# Mutating a nanobody against a Legionella DUF2384 protein

The surface covered by the binder lay on a DUF2384 domain-containing protein from Legionella, and combined helices and loops in a largely hydrophobic patch bordered by charged side chains. The binder was a nanobody (VHH) of 114 residues, numbered here sequentially rather than by an antibody scheme. All structures and outcomes are computational predictions, untested by experiment.

Target sequence: MQTNIRSLQSIPDEVVWKSLTNLVERFDLKESEARILMGDMPRSTYTSHKAKLNRDQKERVSYLLGIYKSLRILFEDGEQARTWINRKNDLPPFKGLTPKEYMLEGGMVRLADVRKFLDFWRGY

Starting binder sequence: DVQLQESGGGLVQAGGSLRLSCAASGSIDSFRVTGWWRQAPGKEREFVARITRGGSTLLADSVKGRFTISIDSAENTLALQMNRLKPEDTAVYYCFAIGSGEYWGQGTQVTVSS

In the starting model, the binder's framework residues Trp37, Arg45, Phe47 and Trp104 lay against a patch that included target Leu91 and Phe120, while Ile98 of CDR3 rested on target Leu74, Phe75 and Trp121. Salt bridges joined binder Arg32 and Arg53 to target Glu76, binder Glu44 to target Lys95, and binder Glu102 to target Arg87. Each round mutated the best design so far and was judged against it.

## Round 1: Thr57 to Ile and Leu58 to Lys

Versus the starting design, Thr57 to Ile with Leu58 to Lys, both in CDR2, was predicted to bind about equally well. Thr57 had made no lasting contact, whereas Leu58 had packed against target Phe120. The variant could not be placed reliably on the target, so its contacts could not explain the tie. Neither mutation was kept.

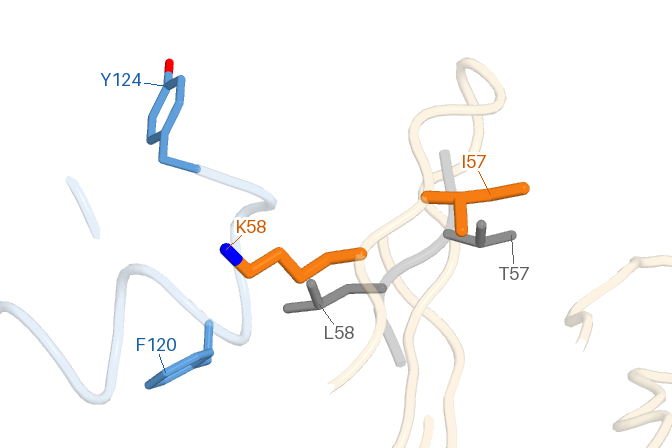
Thr57 to Ile and Leu58 to Lys near target Phe120 and Tyr124, with old side chains in gray, new ones in orange and target residues in blue. Only one of the repeated predictions is pictured each time, with dashes for its possible hydrogen bonds; some don't hold up in repeat predictions, and the text doesn't count them.

## Round 2: Val33 to Met and Gly54 to Asp

The variant with Val33 to Met in CDR1 and Gly54 to Asp in CDR2 probably bound worse, according to the prediction. Val33 had grazed target Leu74 and Trp121, and Gly54 had made no consistent contact. With no dependable model of the new complex, the loss could not be assigned to either mutation, and both were discarded.

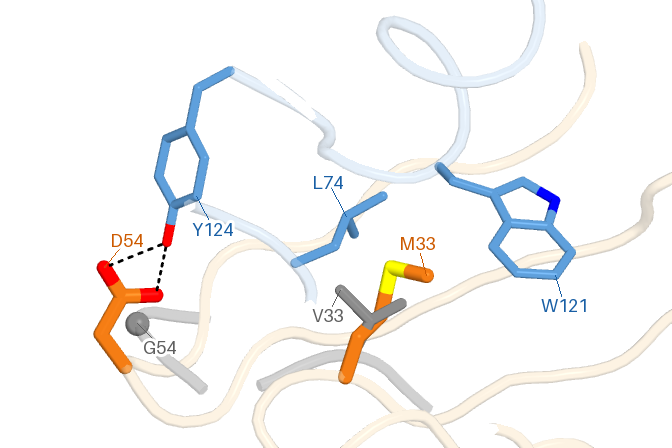
Val33 to Met and Gly54 to Asp, with target Leu74, Trp121 and Tyr124.

## Round 3: Thr52 to Val

As for Thr52 to Val in CDR2, the binder's computed binding ended up about as before. Threonine had brushed target Gly123, and valine, similar in shape but without the hydroxyl, only skimmed target Trp121, Arg122 and Gly123. The hydroxyl apparently contributed little, and the starting design remained the best so far.

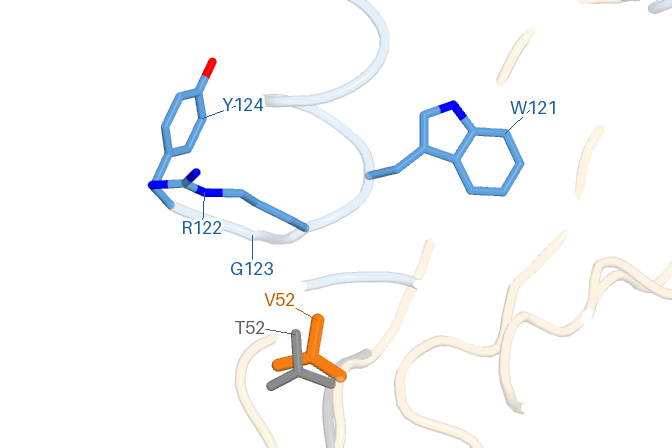
Thr52 to Val, with target Trp121, Arg122, Gly123 and Tyr124.

## Round 4: Ser30 to Gly and Thr52 to Val

The binder carrying Ser30 to Gly in CDR1 together with Thr52 to Val roughly matched the starting design in predicted binding. Position 30 stayed at the fringe of target Glu76, and Val52 behaved as before. Binder Arg32 exchanged its salt bridge with Glu76 for packing on target Ile73, with no evident net benefit. The pair was not adopted.

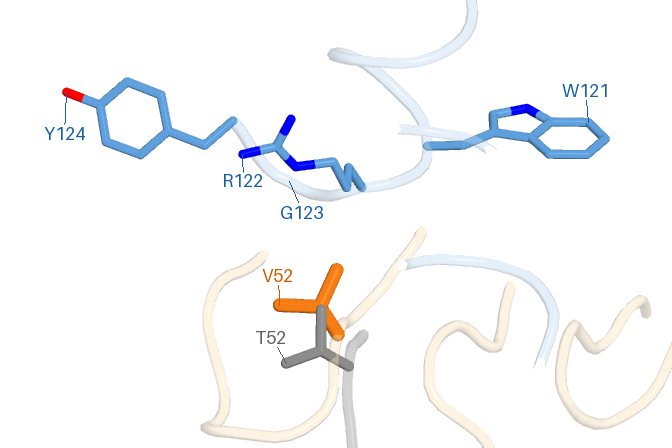
Thr52 to Val, one of the two mutations, beside target Trp121, Arg122, Gly123 and Tyr124.

## Round 5: Gly99 to Tyr and Gly101 to Arg

With Gly99 to Tyr and Gly101 to Arg in CDR3, the modelled hold on the target tightened greatly. Tyr99 preserved the backbone-to-backbone hydrogen bond with target Glu76 and added packing against that residue. Gly101 had scarcely reached target Phe75 and Gln80, but Arg101 lay along Gln80 and Arg87, despite the latter's like charge. Elsewhere, binder Arg32 shifted its packing from target Glu76 to Ile73, and binder Glu102 stopped packing on target Phe75.

Replacing two glycines plausibly both filled empty space and stiffened the loop, although this round could not divide the credit. The variant became the best design so far.

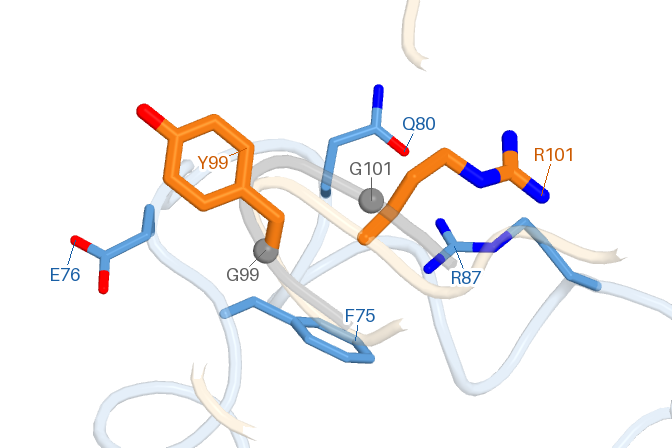
Gly99 to Tyr and Gly101 to Arg, with target Phe75, Glu76, Gln80 and Arg87.

## Round 6: Arg101 to Asn

In comparison to the best design so far, the binder carrying Arg101 to Asn showed a large loss of predicted affinity. No trustworthy pose emerged, but asparagine, like the original glycine, may have been too short to lie along target Gln80 and Arg87. That packing seemingly outweighed any repulsion between the two arginines, and Arg101 stayed.

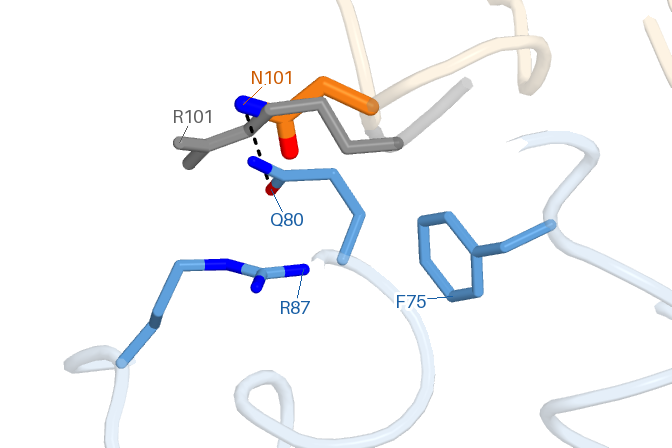
Arg101 to Asn, with target Phe75, Gln80 and Arg87.

## Round 7: Gly54 to Asp and Tyr99 to Gly

Versus the best design so far, Gly54 to Asp with Tyr99 to Gly was predicted to bind far worse. Asp54, like glycine, found no stable partner. Gly99 lost both the packing and the backbone hydrogen bond with target Glu76, leaving only glancing contacts, although binder Trp37 gained packing on target Phe117. The contacts pointed to position 99 without excluding a cost from Asp54. Both mutations were dropped.

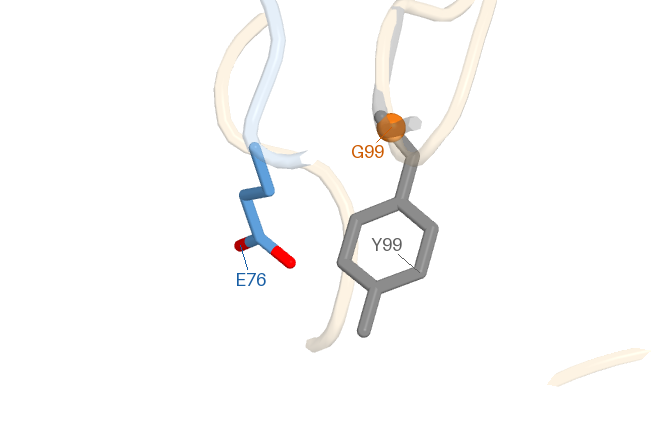
Tyr99 to Gly, one of the two mutations, with target Glu76.

## Round 8: Val33 to Gln and Thr52 to Val

The variant with Val33 to Gln and Thr52 to Val probably bound better, by the computed comparison. Where Val33 had only grazed target Trp121, Gln33 formed a hydrogen bond with its backbone. Val52 made no persistent contact, and binder Glu44 gained packing on target Pro92.

Since Val52 alone had been neutral in the starting design, Gln33 was the likelier cause, offering an amide that neither valine nor methionine possesses. Both mutations were carried forward.

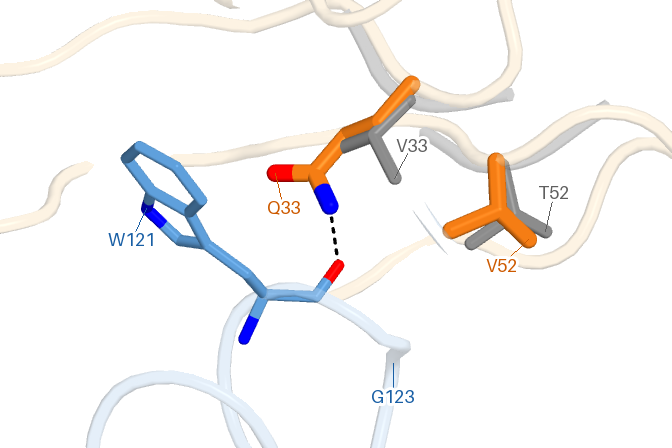
Val33 to Gln and Thr52 to Val, with target Trp121 and Gly123.

## Round 9: Arg32 to His and Tyr99 to Phe

As for Arg32 to His with Tyr99 to Phe, predicted binding ended up essentially unchanged. Arg32, in CDR1, had packed on target Ile73 and Leu74, hydrogen-bonded to their backbones and formed a salt bridge with Glu76. His32 gave up those polar bonds and packed on target Leu74 and Arg122. Phe99 reproduced the contacts of tyrosine with target Glu76, suggesting that the ring mattered more than the hydroxyl. The pair was not retained.

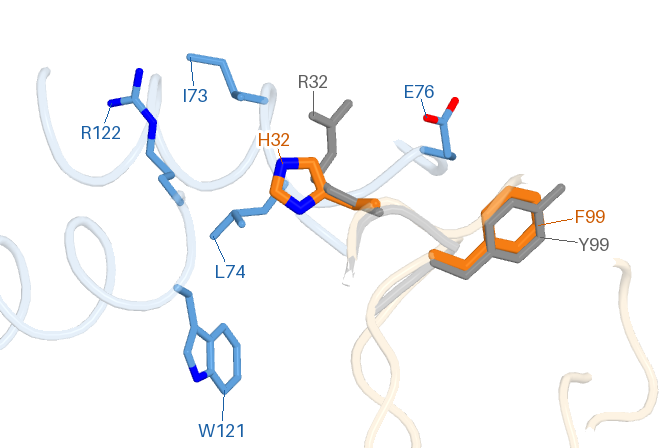
Arg32 to His and Tyr99 to Phe, with target Ile73, Leu74, Glu76, Trp121 and Arg122.

## Round 10: Arg32 to Ile

The binder carrying Arg32 to Ile fell far short of the best design so far in modelled binding. Isoleucine packed only on target Leu74. It forfeited the polar bonds of arginine without reaching target Arg122 as histidine had, which may explain why the two replacements fared so differently. It was rejected.

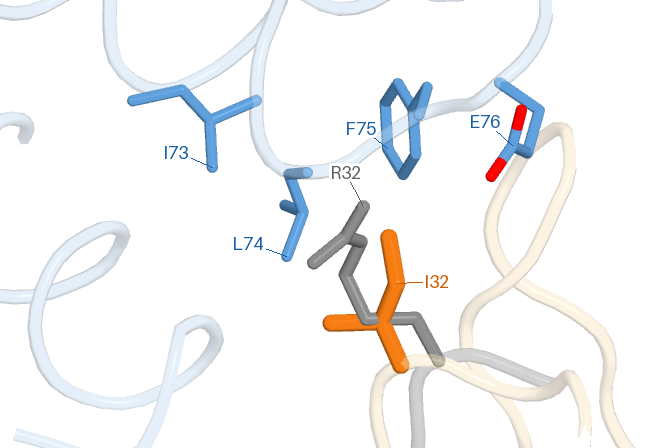
Arg32 to Ile, with target Ile73, Leu74, Phe75 and Glu76.

## Round 11: Arg32 to Tyr

With Arg32 to Tyr, the predicted hold on the target tightened. Tyrosine gave up the salt bridge and hydrogen bonds of arginine, but kept the packing on target Ile73 and Leu74, added packing on Arg122 and hydrogen-bonded to the Arg122 backbone. Binder Arg50 also gained packing on target Gly123.

A long aromatic side chain with a polar tip appeared to span this site more fully than arginine, histidine or isoleucine. Tyr32 entered the best design so far.

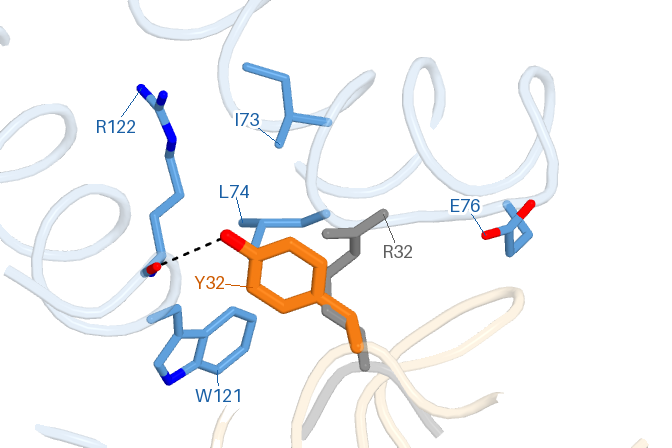
Arg32 to Tyr, with target Ile73, Leu74, Glu76, Trp121 and Arg122.

## Round 12: Glu102 to Tyr

In comparison to the best design so far, Glu102 to Tyr in CDR3 brought a steep fall in computed affinity. Glu102 had formed a salt bridge with target Arg87 and packed on target Trp121. The variant's pose was too uncertain to interpret, but removing the negative charge may have left Arg87 and binder Arg101 repelling each other with nothing to offset them. Glu102 was retained.

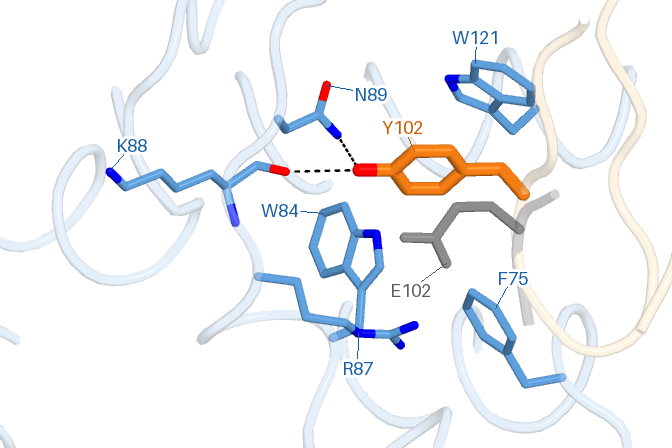
Glu102 to Tyr, with target Phe75, Trp84, Arg87, Lys88, Asn89 and Trp121.

## Round 13: Arg50 to Ser and Ser100 to Thr

Versus the best design so far, Arg50 to Ser in CDR2 with Ser100 to Thr in CDR3 was expected to bind worse. Arg50 had hydrogen-bonded to the backbones of target Phe120 and Gly123 and packed on Gly123, whereas the short serine made no steady contact. Thr100 packed on target Asp77, which Ser100 had only brushed. Binder Trp37 and Trp104 gained packing on target Trp121 as Glu102 lost it.

The missing Arg50 bonds were the most plausible cause, though neither mutation was tested alone. Both were set aside.

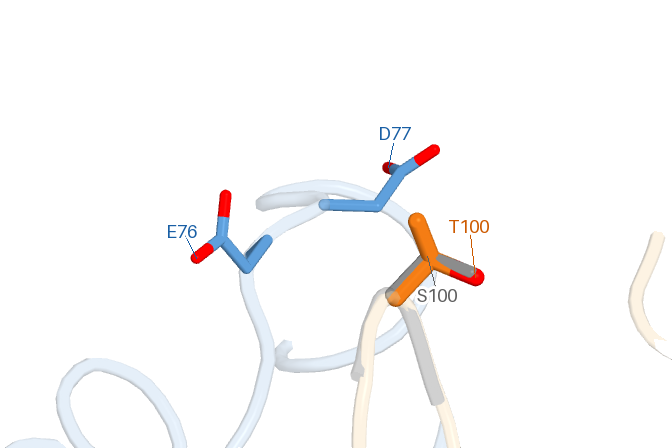
Ser100 to Thr, one of the two mutations, with target Glu76 and Asp77.

## Round 14: Tyr32 to Arg and Glu102 to Lys

The variant with Tyr32 to Arg and Glu102 to Lys was predicted to bind far worse. It yielded no credible pose. The reversion undid an earlier gain, and lysine replaced the salt-bridge partner of target Arg87 with a like charge. Both could have contributed, and neither was kept.

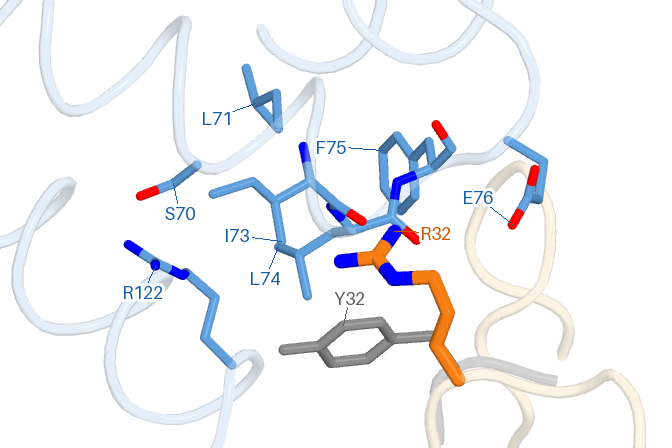
Tyr32 to Arg, with the variant laid onto the earlier design's pose, beside target Ser70, Leu71, Ile73, Leu74, Phe75, Glu76 and Arg122.

## Round 15: Tyr99 to Gly

As for Tyr99 to Gly on its own, the binder ended up with much weaker predicted binding. Glycine again lost the packing and backbone hydrogen bond with target Glu76. Farther away, binder Arg50 lost its contacts with target Gly123, and binder Arg53 its salt bridge with Glu76. This isolated the value of Tyr99, which stayed, and suggested that its ring helped to seat the neighbouring loops as well.

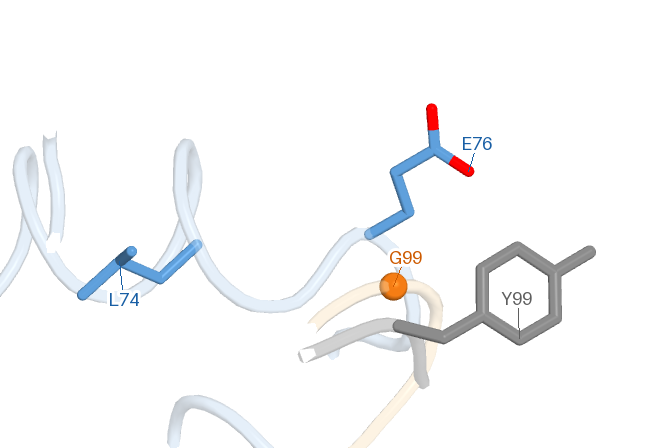
Tyr99 to Gly, with target Leu74 and Glu76.

## Round 16: Tyr32 to His and Leu58 to Val

The binder carrying Tyr32 to His and Leu58 to Val underperformed the best design so far in modelled binding. His32 still packed on target Leu74 and Arg122, but lacked the Ile73 contact and the hydrogen bond. Val58 no longer reached target Phe120, and binder Arg50 lost its hydrogen bond to target Gly123. Either shortened side chain could have been responsible, and both were rejected.

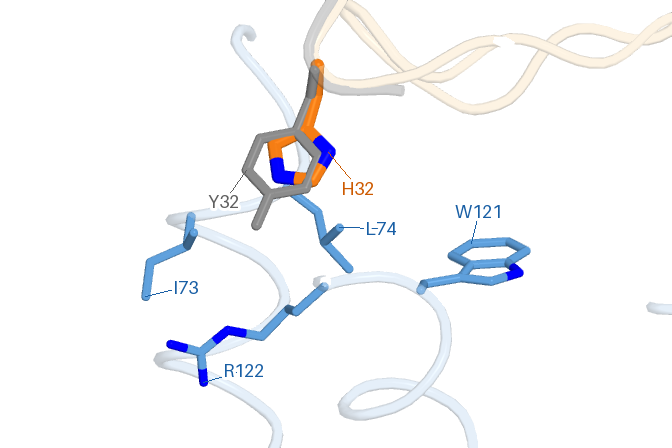
Tyr32 to His, one of the two mutations, with target Ile73, Leu74, Trp121 and Arg122.

## The final design and what the target favors

The best design overall came from round 11 and carried Arg32 to Tyr, Val33 to Gln, Thr52 to Val, Gly99 to Tyr and Gly101 to Arg. It was predicted to bind far better than the starting design, with a confidently modelled interface.

Final binder sequence: DVQLQESGGGLVQAGGSLRLSCAASGSIDSFYQTGWWRQAPGKEREFVARIVRGGSTLLADSVKGRFTISIDSAENTLALQMNRLKPEDTAVYYCFAIYSREYWGQGTQVTVSS

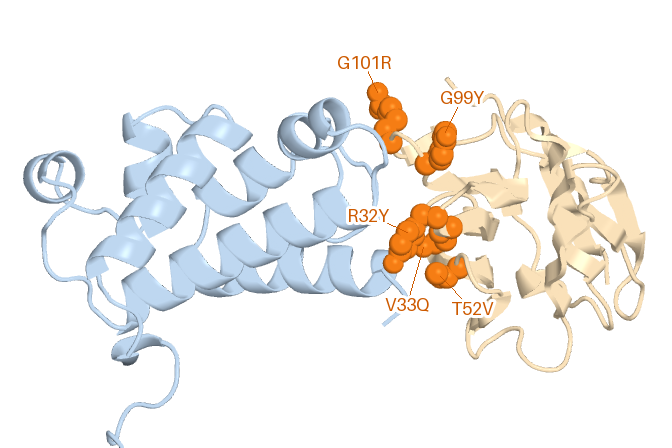
The whole final complex, with the target in pale blue, the binder in pale orange and side chains that differ from the start as orange spheres.

The predictions favored an aromatic ring at binder position 99 against target Glu76, a long side chain such as arginine at 101 along target Gln80 and Arg87, and glutamate at 102 to pair with Arg87. They also favored side chains able to hydrogen-bond to the target backbone from Phe120 to Gly123: tyrosine at 32, which also bridged Ile73, Leu74 and Arg122, and probably glutamine at 33 and arginine at 50.

Binder Trp37, Arg45, Phe47, Leu58, Phe96, Ile98 and Trp104 covered the hydrophobic patch, while Glu44 and Arg53 supplied salt bridges, although of these only Leu58 was varied, and never alone. Positions 30 and 52 appeared tolerant of the small changes tried. The predictions argued against glycine at 99, short side chains at 101, isoleucine at 32 and loss of the negative charge at 102, and more tentatively against shortening Arg50 or Leu58.